Side-chain swaps in a minibinder against an Rrf2 family regulator

The target is an Rrf2 family transcriptional regulator from Chloroflexota.

Target sequence: MKLTMKGDYGLRAMLDMAAYYGQGPVESADIASRQYIPEHYLDQILMALRKEGLVKSVRGPKGGHMLARPPSQITMAEVVRALEGYVPPMKCLPSPGVCELSPGCALREVWQKIDEMTWQILLSTTIEELAQRHRTGAAAETMYYI

Starting binder sequence: QKYFGFSLEELMGMSPEEAKELGKKKALEMVKKDPKKAQEEAEEEVDLMMEDPDLSDDVKAALADQVFETLKEVRNQ

Modelled complex:
Amino acid sequence: MKLTMKGDYGLRAMLDMAAYYGQGPVESADIASRQYIPEHYLDQILMALRKEGLVKSVRGPKGGHMLARPPSQITMAEVVRALEGYVPPMKCLPSPGVCELSPGCALREVWQKIDEMTWQILLSTTIEELAQRHRTGAAAETMYYI
Amino acid sequence: QKYFGFSLEELMGMSPEEAKELGKKKALEMVKKDPKKAQEEAEEEVDLMMEDPDLSDDVKAALADQVFETLKEVRNQ
Repeated sequence: MKLTMKGDYGLRAMLDMAAYYGQGPVESADIASRQYIPEHYLDQILMALRKEGLVKSVRGPKGGHMLARPPSQITMAEVVRALEGYVPPMKCLPSPGVCELSPGCALREVWQKIDEMTWQILLSTTIEELAQRHRTGAAAETMYYI
Repeated sequence: QKYFGFSLEELMGMSPEEAKELGKKKALEMVKKDPKKAQEEAEEEVDLMMEDPDLSDDVKAALADQVFETLKEVRNQ
């Protein structure tokens, strides 16, 4: 699986909204400014995340976007799936004809294991966990320089 | 490789300002050609363009933003 710019921008947006979770919606322009995302492209990404039930939008002068569920209930896998879909590392994983023609299945077995490990990490990693790791990493780095 | 009907060489030679102007024109053309498919086609082309390492981030951002802004304006008319 390769993370595209769309997936990267979507994860940045989710982390940004997680930092403000419980403090009301955030505007897409503010997310874009803080996360260095093209604003109107971000609007398209937020629409995709909304369609998948990961983001909700509030109209009006104090409106914007917010996570649809607590960050502890949203996995990286859900975000990646919403924006990237499933793209196997090799075409032969979903297409048995190609794999059946290969002598020995050692290469397919390695790629299948990598794919499984990738999704295992994504499924077990929450947006809350990512936000906490970021704060912990920043605090630890600062302590080394003091 | 082409994005929005422009060759890679043409896009590499654009300023962000030129990309905005051409993005607006192309988005309007896409709506005239197939109003039901314009948004979907623009999304597909932008997603591909954003992955191209030979294009500057400023040009990609300017073209993408202008295309989506223009499509939004047309929908709201």

All structures and effects described here come from computation, and none has been measured in an experiment.

Trial 1. The swap D47V replaces an aspartate on the binder's third helix that forms a salt bridge with the target's K6 and a hydrogen bond with its Y41. The variant scores far below the starting design, which remains the running best. No reliable binding arrangement emerges. Valine has neither a charge nor a side-chain oxygen, so the loss of both polar links is the likely cause.

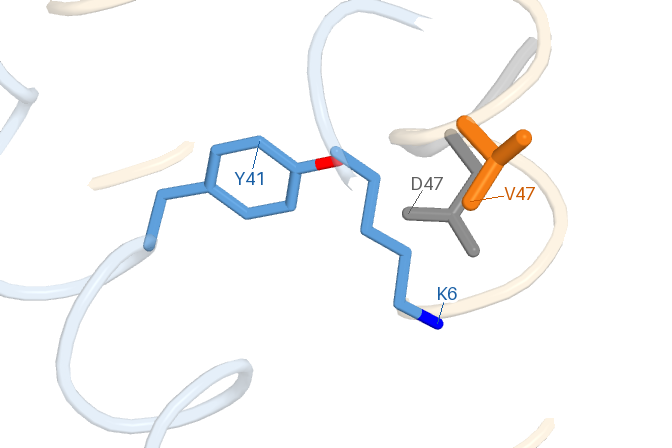
D47V overlaid on the earlier pose near target K6 and Y41, with the old side chain in gray, the new one in orange and target residues in blue. Here and below, any dashes link polar atoms that lie close in one sampled model; the text counts only contacts that most of the models share.

Trial 2. One turn along the same helix, E51Y changes a glutamate that rests against target T4 and M5 and hydrogen-bonds to the backbone of M5. This is expected to hurt badly, and the binder's placement becomes uncertain. A carboxylate suits an exposed backbone NH group, and a bulky tyrosine probably cannot reproduce that fit.

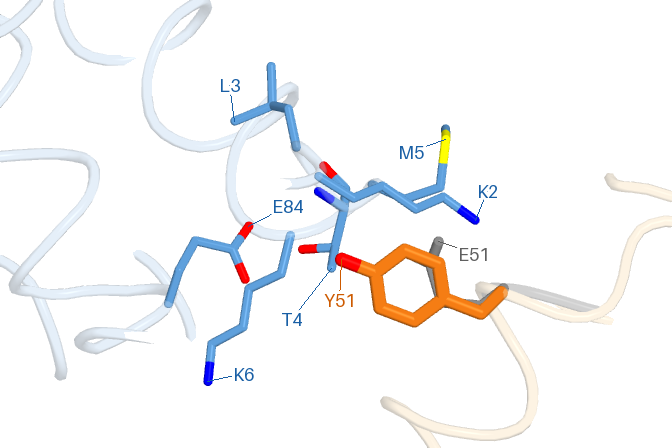
E51Y overlaid on the earlier pose, with target residues including T4, M5 and K6.

Trial 3. D47G+D65K alters two binder aspartates. D47 holds target K6 and Y41, while D65, on the fourth helix, lies against target P38 and H40 and hydrogen-bonds to the backbone of E39, H40 and Y41. The pair is predicted to destabilize the complex severely, leaving no dependable model of it. Either swap could be responsible: glycine removes the salt bridge, and lysine cannot accept hydrogen bonds as aspartate does.

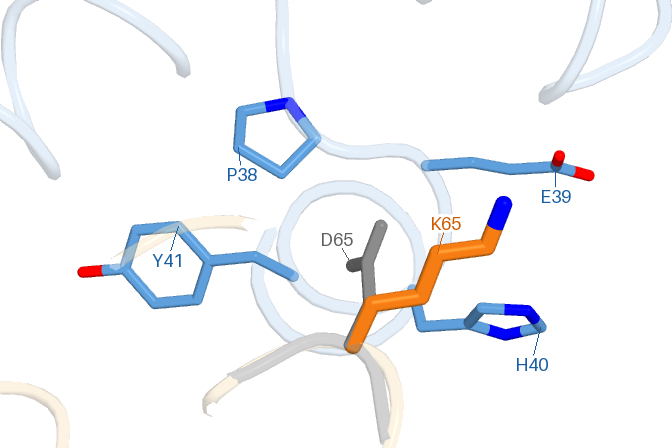
D65K placed on the earlier pose beside target P38, E39, H40 and Y41.

Trial 4. D57W+D65N changes two residues on the binder's fourth helix: D57, which has no lasting contact with the target, and D65, which bonds to the target backbone from E39 to Y41. The variant scores above the running best, and both swaps carry forward. W57 hydrogen-bonds to target Y9 and lies against I37 and P38, while N65 keeps the aspartate's contacts. Binder M50 loses its contact with target Y9. The added ring surface plausibly explains the gain, though this trial cannot separate the two swaps.

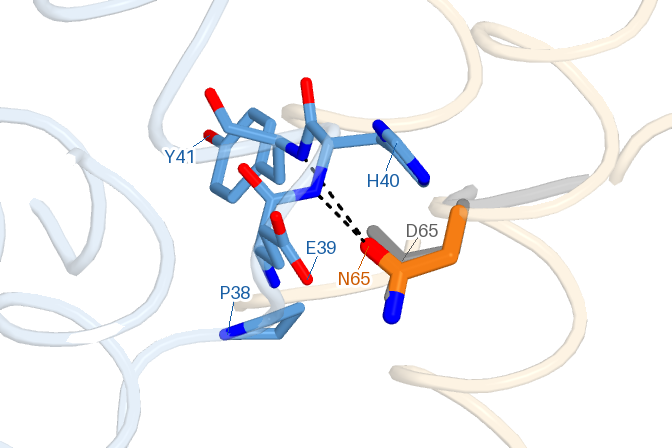
D65N with target P38, E39, H40 and Y41.

Trial 5. In D47E+M50I+N65D, the outgoing binder residues are D47, linked to target K6 and Y41; M50, which leans on that same Y41; and N65, which meets target P38 through Y41. Together the swaps are expected to hurt greatly, and the binder cannot be placed with confidence. Aspartate at 65 was compatible with the starting interface, so suspicion falls more on the longer acid at 47 or the branched isoleucine at 50.

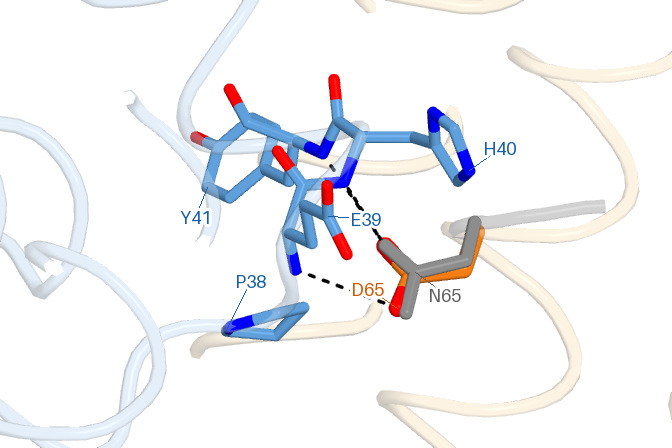
N65D beside the target stretch from P38 to Y41.

Trial 6. Q39Y+M50I+A61I replaces a glutamine that hydrogen-bonds to target Q44, the methionine against target Y41 and an alanine against target P38. The result scores far below the running best, with no trustworthy contacts to inspect. Isoleucine may be too large for the space at 61, but the other two swaps could also disturb their target neighbors.

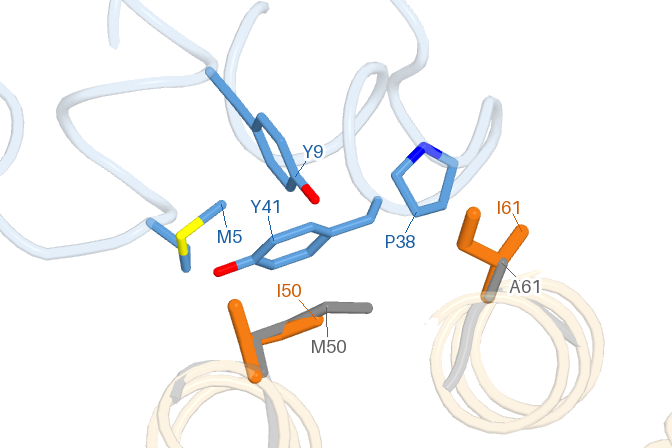
M50I and A61I overlaid on the earlier pose, with target M5, Y9, P38 and Y41.

Trial 7. E43L+D47P acts on the binder's third helix, where E43 only grazes target Q44 and D47 engages target K6 and Y41. The combination is predicted to destabilize the complex strongly, and no clear binding geometry remains. Proline is the likelier culprit, since it removes the acid and tends to break a helix. What leucine does by itself cannot be read from this pair.

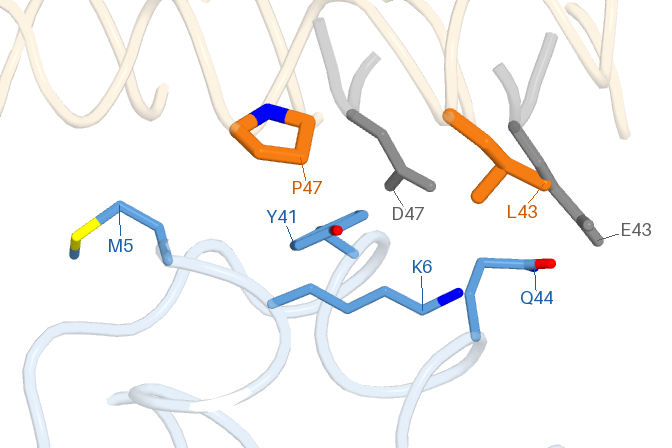
D47P and E43L with target M5, K6, Y41 and Q44.

Trial 8. E51S+W57F+N65S changes the binder's contacts with three patches of the target: T4 and M5 for the glutamate, Y9, I37 and P38 for the tryptophan, and P38 through Y41 for the asparagine. This variant scores far below the running best and has no convincing docked position. The serines may be too short to reach the target backbone, and phenylalanine cannot make the hydrogen bond to Y9.

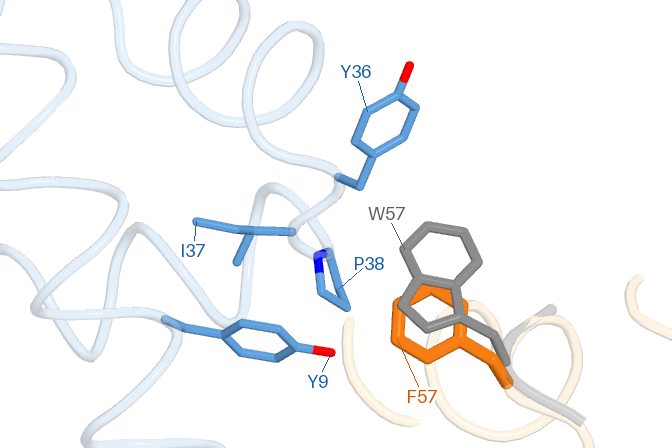
W57F set on the earlier pose near target Y9, Y36, I37 and P38.

Trial 9. D47S+E69I replaces the aspartate paired with target K6 and Y41, along with a glutamate that just brushes target H40. These swaps are expected to hurt a great deal, and the modelled complex is unreliable. Serine is polar but cannot form a salt bridge, which fits the earlier losses at 47, although isoleucine at 69 may share the blame.

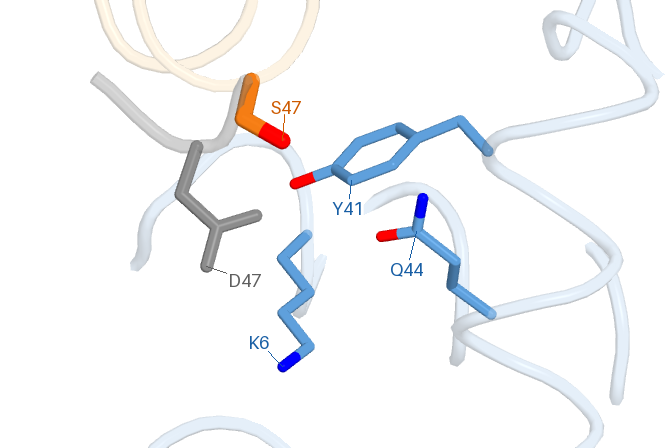
D47S with target K6, Y41 and Q44.

Trial 10. W57Y exchanges the binder tryptophan that hydrogen-bonds to target Y9 and covers I37 and P38. The swap is predicted to stabilize the complex, and the variant becomes the running best. Y57 sits against target Y36 and P38, giving up the Y9 bond and the I37 contact. That bond is apparently dispensable, but the contacts alone do not explain why tyrosine comes out ahead.

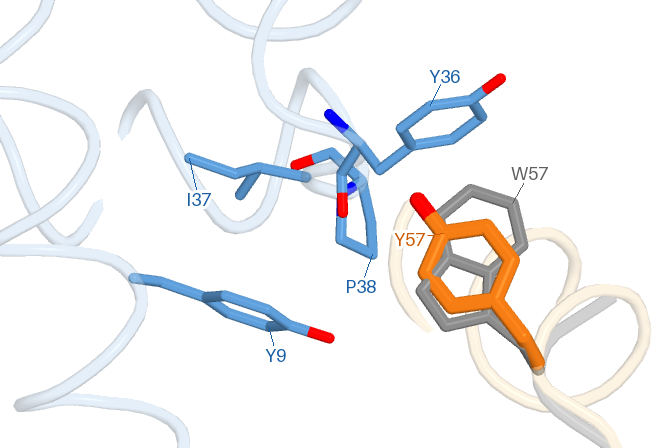
W57Y among target Y9, Y36, I37 and P38.

Trial 11. Y57M+A61Y changes two binder residues that touch target P38, the first of which also reaches target Y36. The pair scores far below the running best and yields no reliable structure of the complex. Methionine gives up a flat ring that suits packing against proline, and tyrosine at 61 probably crowds a spot where alanine already makes contact.

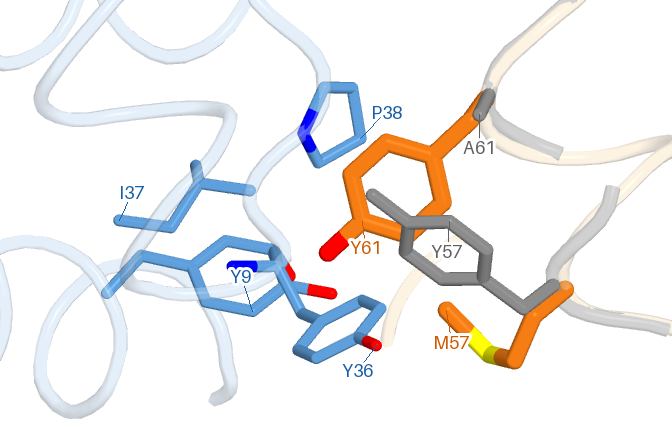
A61Y and Y57M overlaid on the earlier pose, with target Y9, Y36, I37 and P38.

Trial 12. A61L+F68Y+E69R runs along the binder's fourth helix. A61 meets target P38, F68 nestles against target H40, Y41 and Q44, and E69 lightly touches H40. The set is expected to hurt severely, and the binder's position is left in doubt. Extra bulk at 61 is again a suspect, as is a hydroxyl added to the closely surrounded ring at 68, but none of the swaps is tested alone.

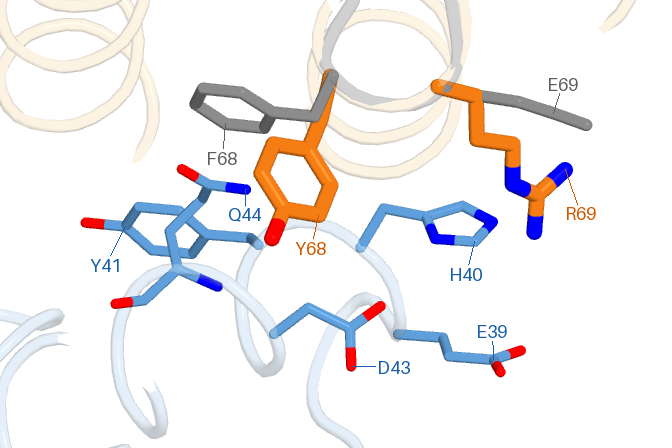
F68Y and E69R on the earlier pose, with target E39, H40, Y41, D43 and Q44.

Trial 13. Q39T+E51S+N65W replaces three hydrogen-bonding binder residues, whose respective partners on the target are Q44, the backbone of M5, and the backbone of E39 and H40. A large destabilization of the complex is predicted, with no credible arrangement of the two chains. Threonine and serine may fall short of their partners, while tryptophan lacks the compact amide of asparagine.

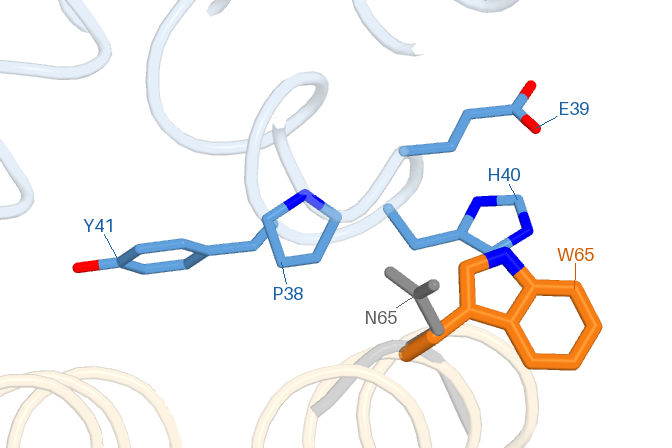
N65W overlaid on the earlier pose beside target P38, E39, H40 and Y41.

Trial 14. N65Y changes only the asparagine that lies against target P38 and H40 and bonds to the backbone of E39 and H40. It scores far below the running best, and the binder has no well-defined placement. This single swap suggests that position 65 needs a small polar group close to the target backbone. Aspartate and asparagine both supply one, whereas an aromatic ring probably does not fit.

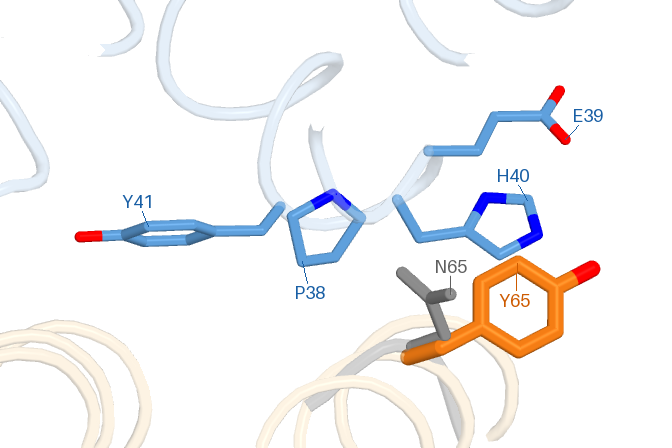
N65Y placed on the earlier pose next to the target stretch from P38 to Y41.

Trial 15. Y57W+N65S+F68Q replaces the tyrosine on target Y36 and P38, the asparagine at the target's E39 and H40 backbone, and the phenylalanine against target H40, Y41 and Q44. The trio is expected to hurt heavily, and its contacts cannot be assigned with confidence. Tryptophan at 57 was accommodated in trial 4, so the shorter side chain at 65 or the lost ring at 68 is the more probable cause.

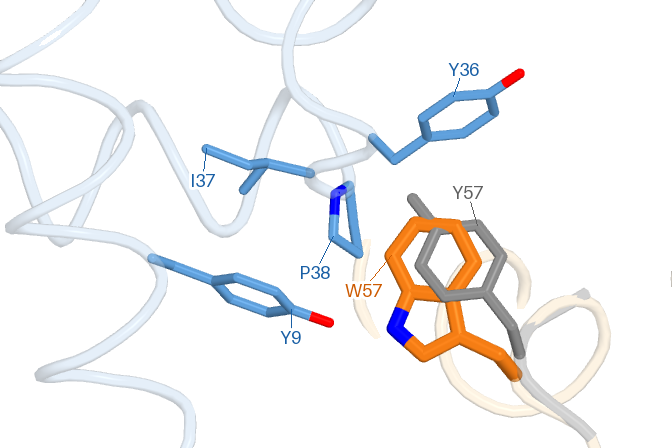
Y57W overlaid on the earlier pose near target Y9, Y36, I37 and P38.

Trial 16. M14F+D47E+Y57F alters a binder loop methionine with no persistent target contact, the aspartate linked to target K6 and Y41, and the tyrosine on target Y36 and P38. The variant scores far below the running best. F14 likewise makes no lasting contact, E47 keeps the salt bridge to K6 but loses the bond to Y41, and F57 touches only P38. Keeping the charge at 47 and a ring at 57 seems insufficient when their finer contacts go, though an indirect effect of F14 is possible.

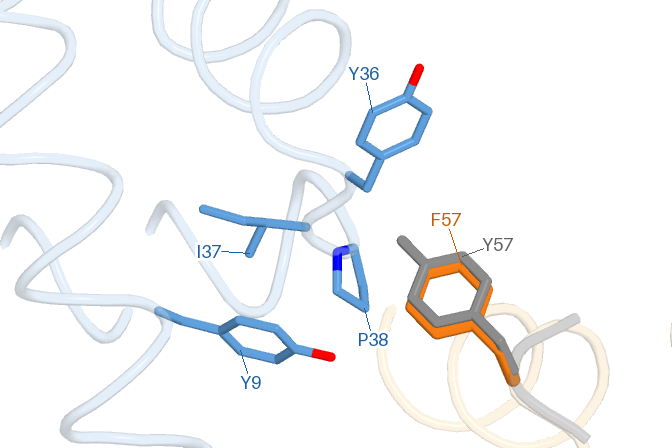
Y57F with target Y9, Y36, I37 and P38.

Trial 17. E51K reverses the charge of the binder glutamate that touches target T4 and M5 and bonds to the M5 backbone. The swap is predicted to destabilize the complex greatly. K51 still touches M5 but makes no backbone bond, and the surrounding contacts shift. Binder D47 loses its salt bridge to target K6 and its bond to Y41, and now touches T4. Binder E43 takes over the pairing with K6, and binder M50 leaves Y41. The glutamate at 51 therefore appears to keep the third helix aligned on the target.

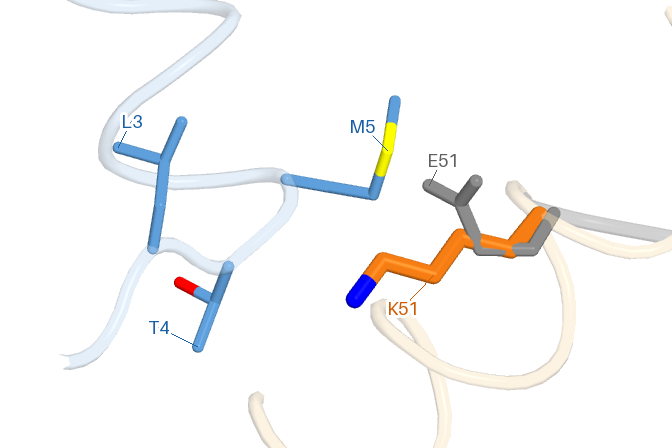
E51K with target L3, T4 and M5, the old binder overlaid on the new pose.

Trial 18. E43L+L48A+Y57W replaces a glutamate that skims target Q44, a leucine with no sustained target contact, and the tyrosine on target Y36 and P38. The combination is expected to help, and all three swaps enter the running best. L43 lies against target Y41 and Q44, A48 makes no steady contact, and W57 hydrogen-bonds to target Y9 while covering Y36, I37 and P38. Since tryptophan scored below tyrosine in trial 10, the gain probably depends on the other swaps. The new nonpolar contact of L43 is the most visible explanation, but a contribution from A48 cannot be excluded.

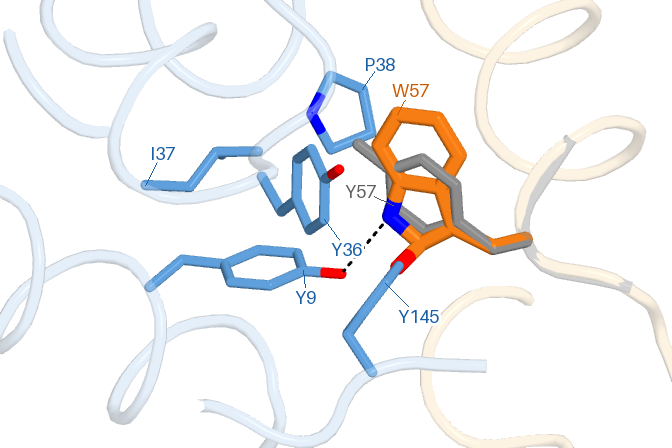
Y57W with target Y9, Y36, I37, P38 and Y145.

The best design overall is that of trial 18, which carries E43L+L48A+D57W+D65N relative to the start and scores far above it.

Final binder sequence: QKYFGFSLEELMGMSPEEAKELGKKKALEMVKKDPKKAQEEALEEVDAMMEDPDLSWDVKAALANQVFETLKEVRNQ

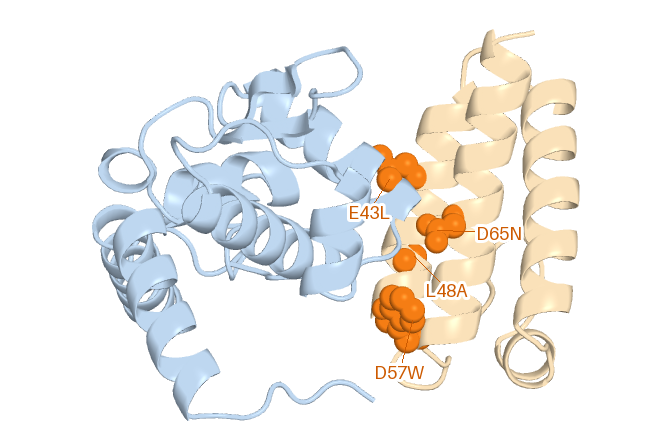
The whole final complex, with the target in pale blue, the binder in pale orange and the side chains that differ from the start as orange spheres.

The predictions favor a binder with three closely fitted polar anchors. Aspartate at 47 pairs with target K6 and Y41, glutamate at 51 bonds to the backbone of target M5, and asparagine or aspartate at 65 meets the target backbone at E39 and H40. These have the firmest support, because a single swap at each is enough for a large predicted loss.

Around the anchors, the favored designs offer nonpolar surface. Tryptophan or tyrosine at binder position 57 covers the target patch around P38, with a small alanine beside it at 61. Binder L43, V46, M50 and F68 surround target Y41, and binder Q39 hydrogen-bonds to target Q44. Most of these preferences rest on combined swaps or on modelled contacts alone, so they are less certain.

The predictions argue against removing the acid at binder position 47, placing lysine or tyrosine at 51, and putting a large ring at 65. More tentatively, they disfavor a longer acid at 47, isoleucine at 50, serine at any anchor, added bulk at 61 and replacing the phenylalanine at 68. The designs that fare best keep the anchors' hydrogen bonds and salt bridge largely intact while adding packing beside them.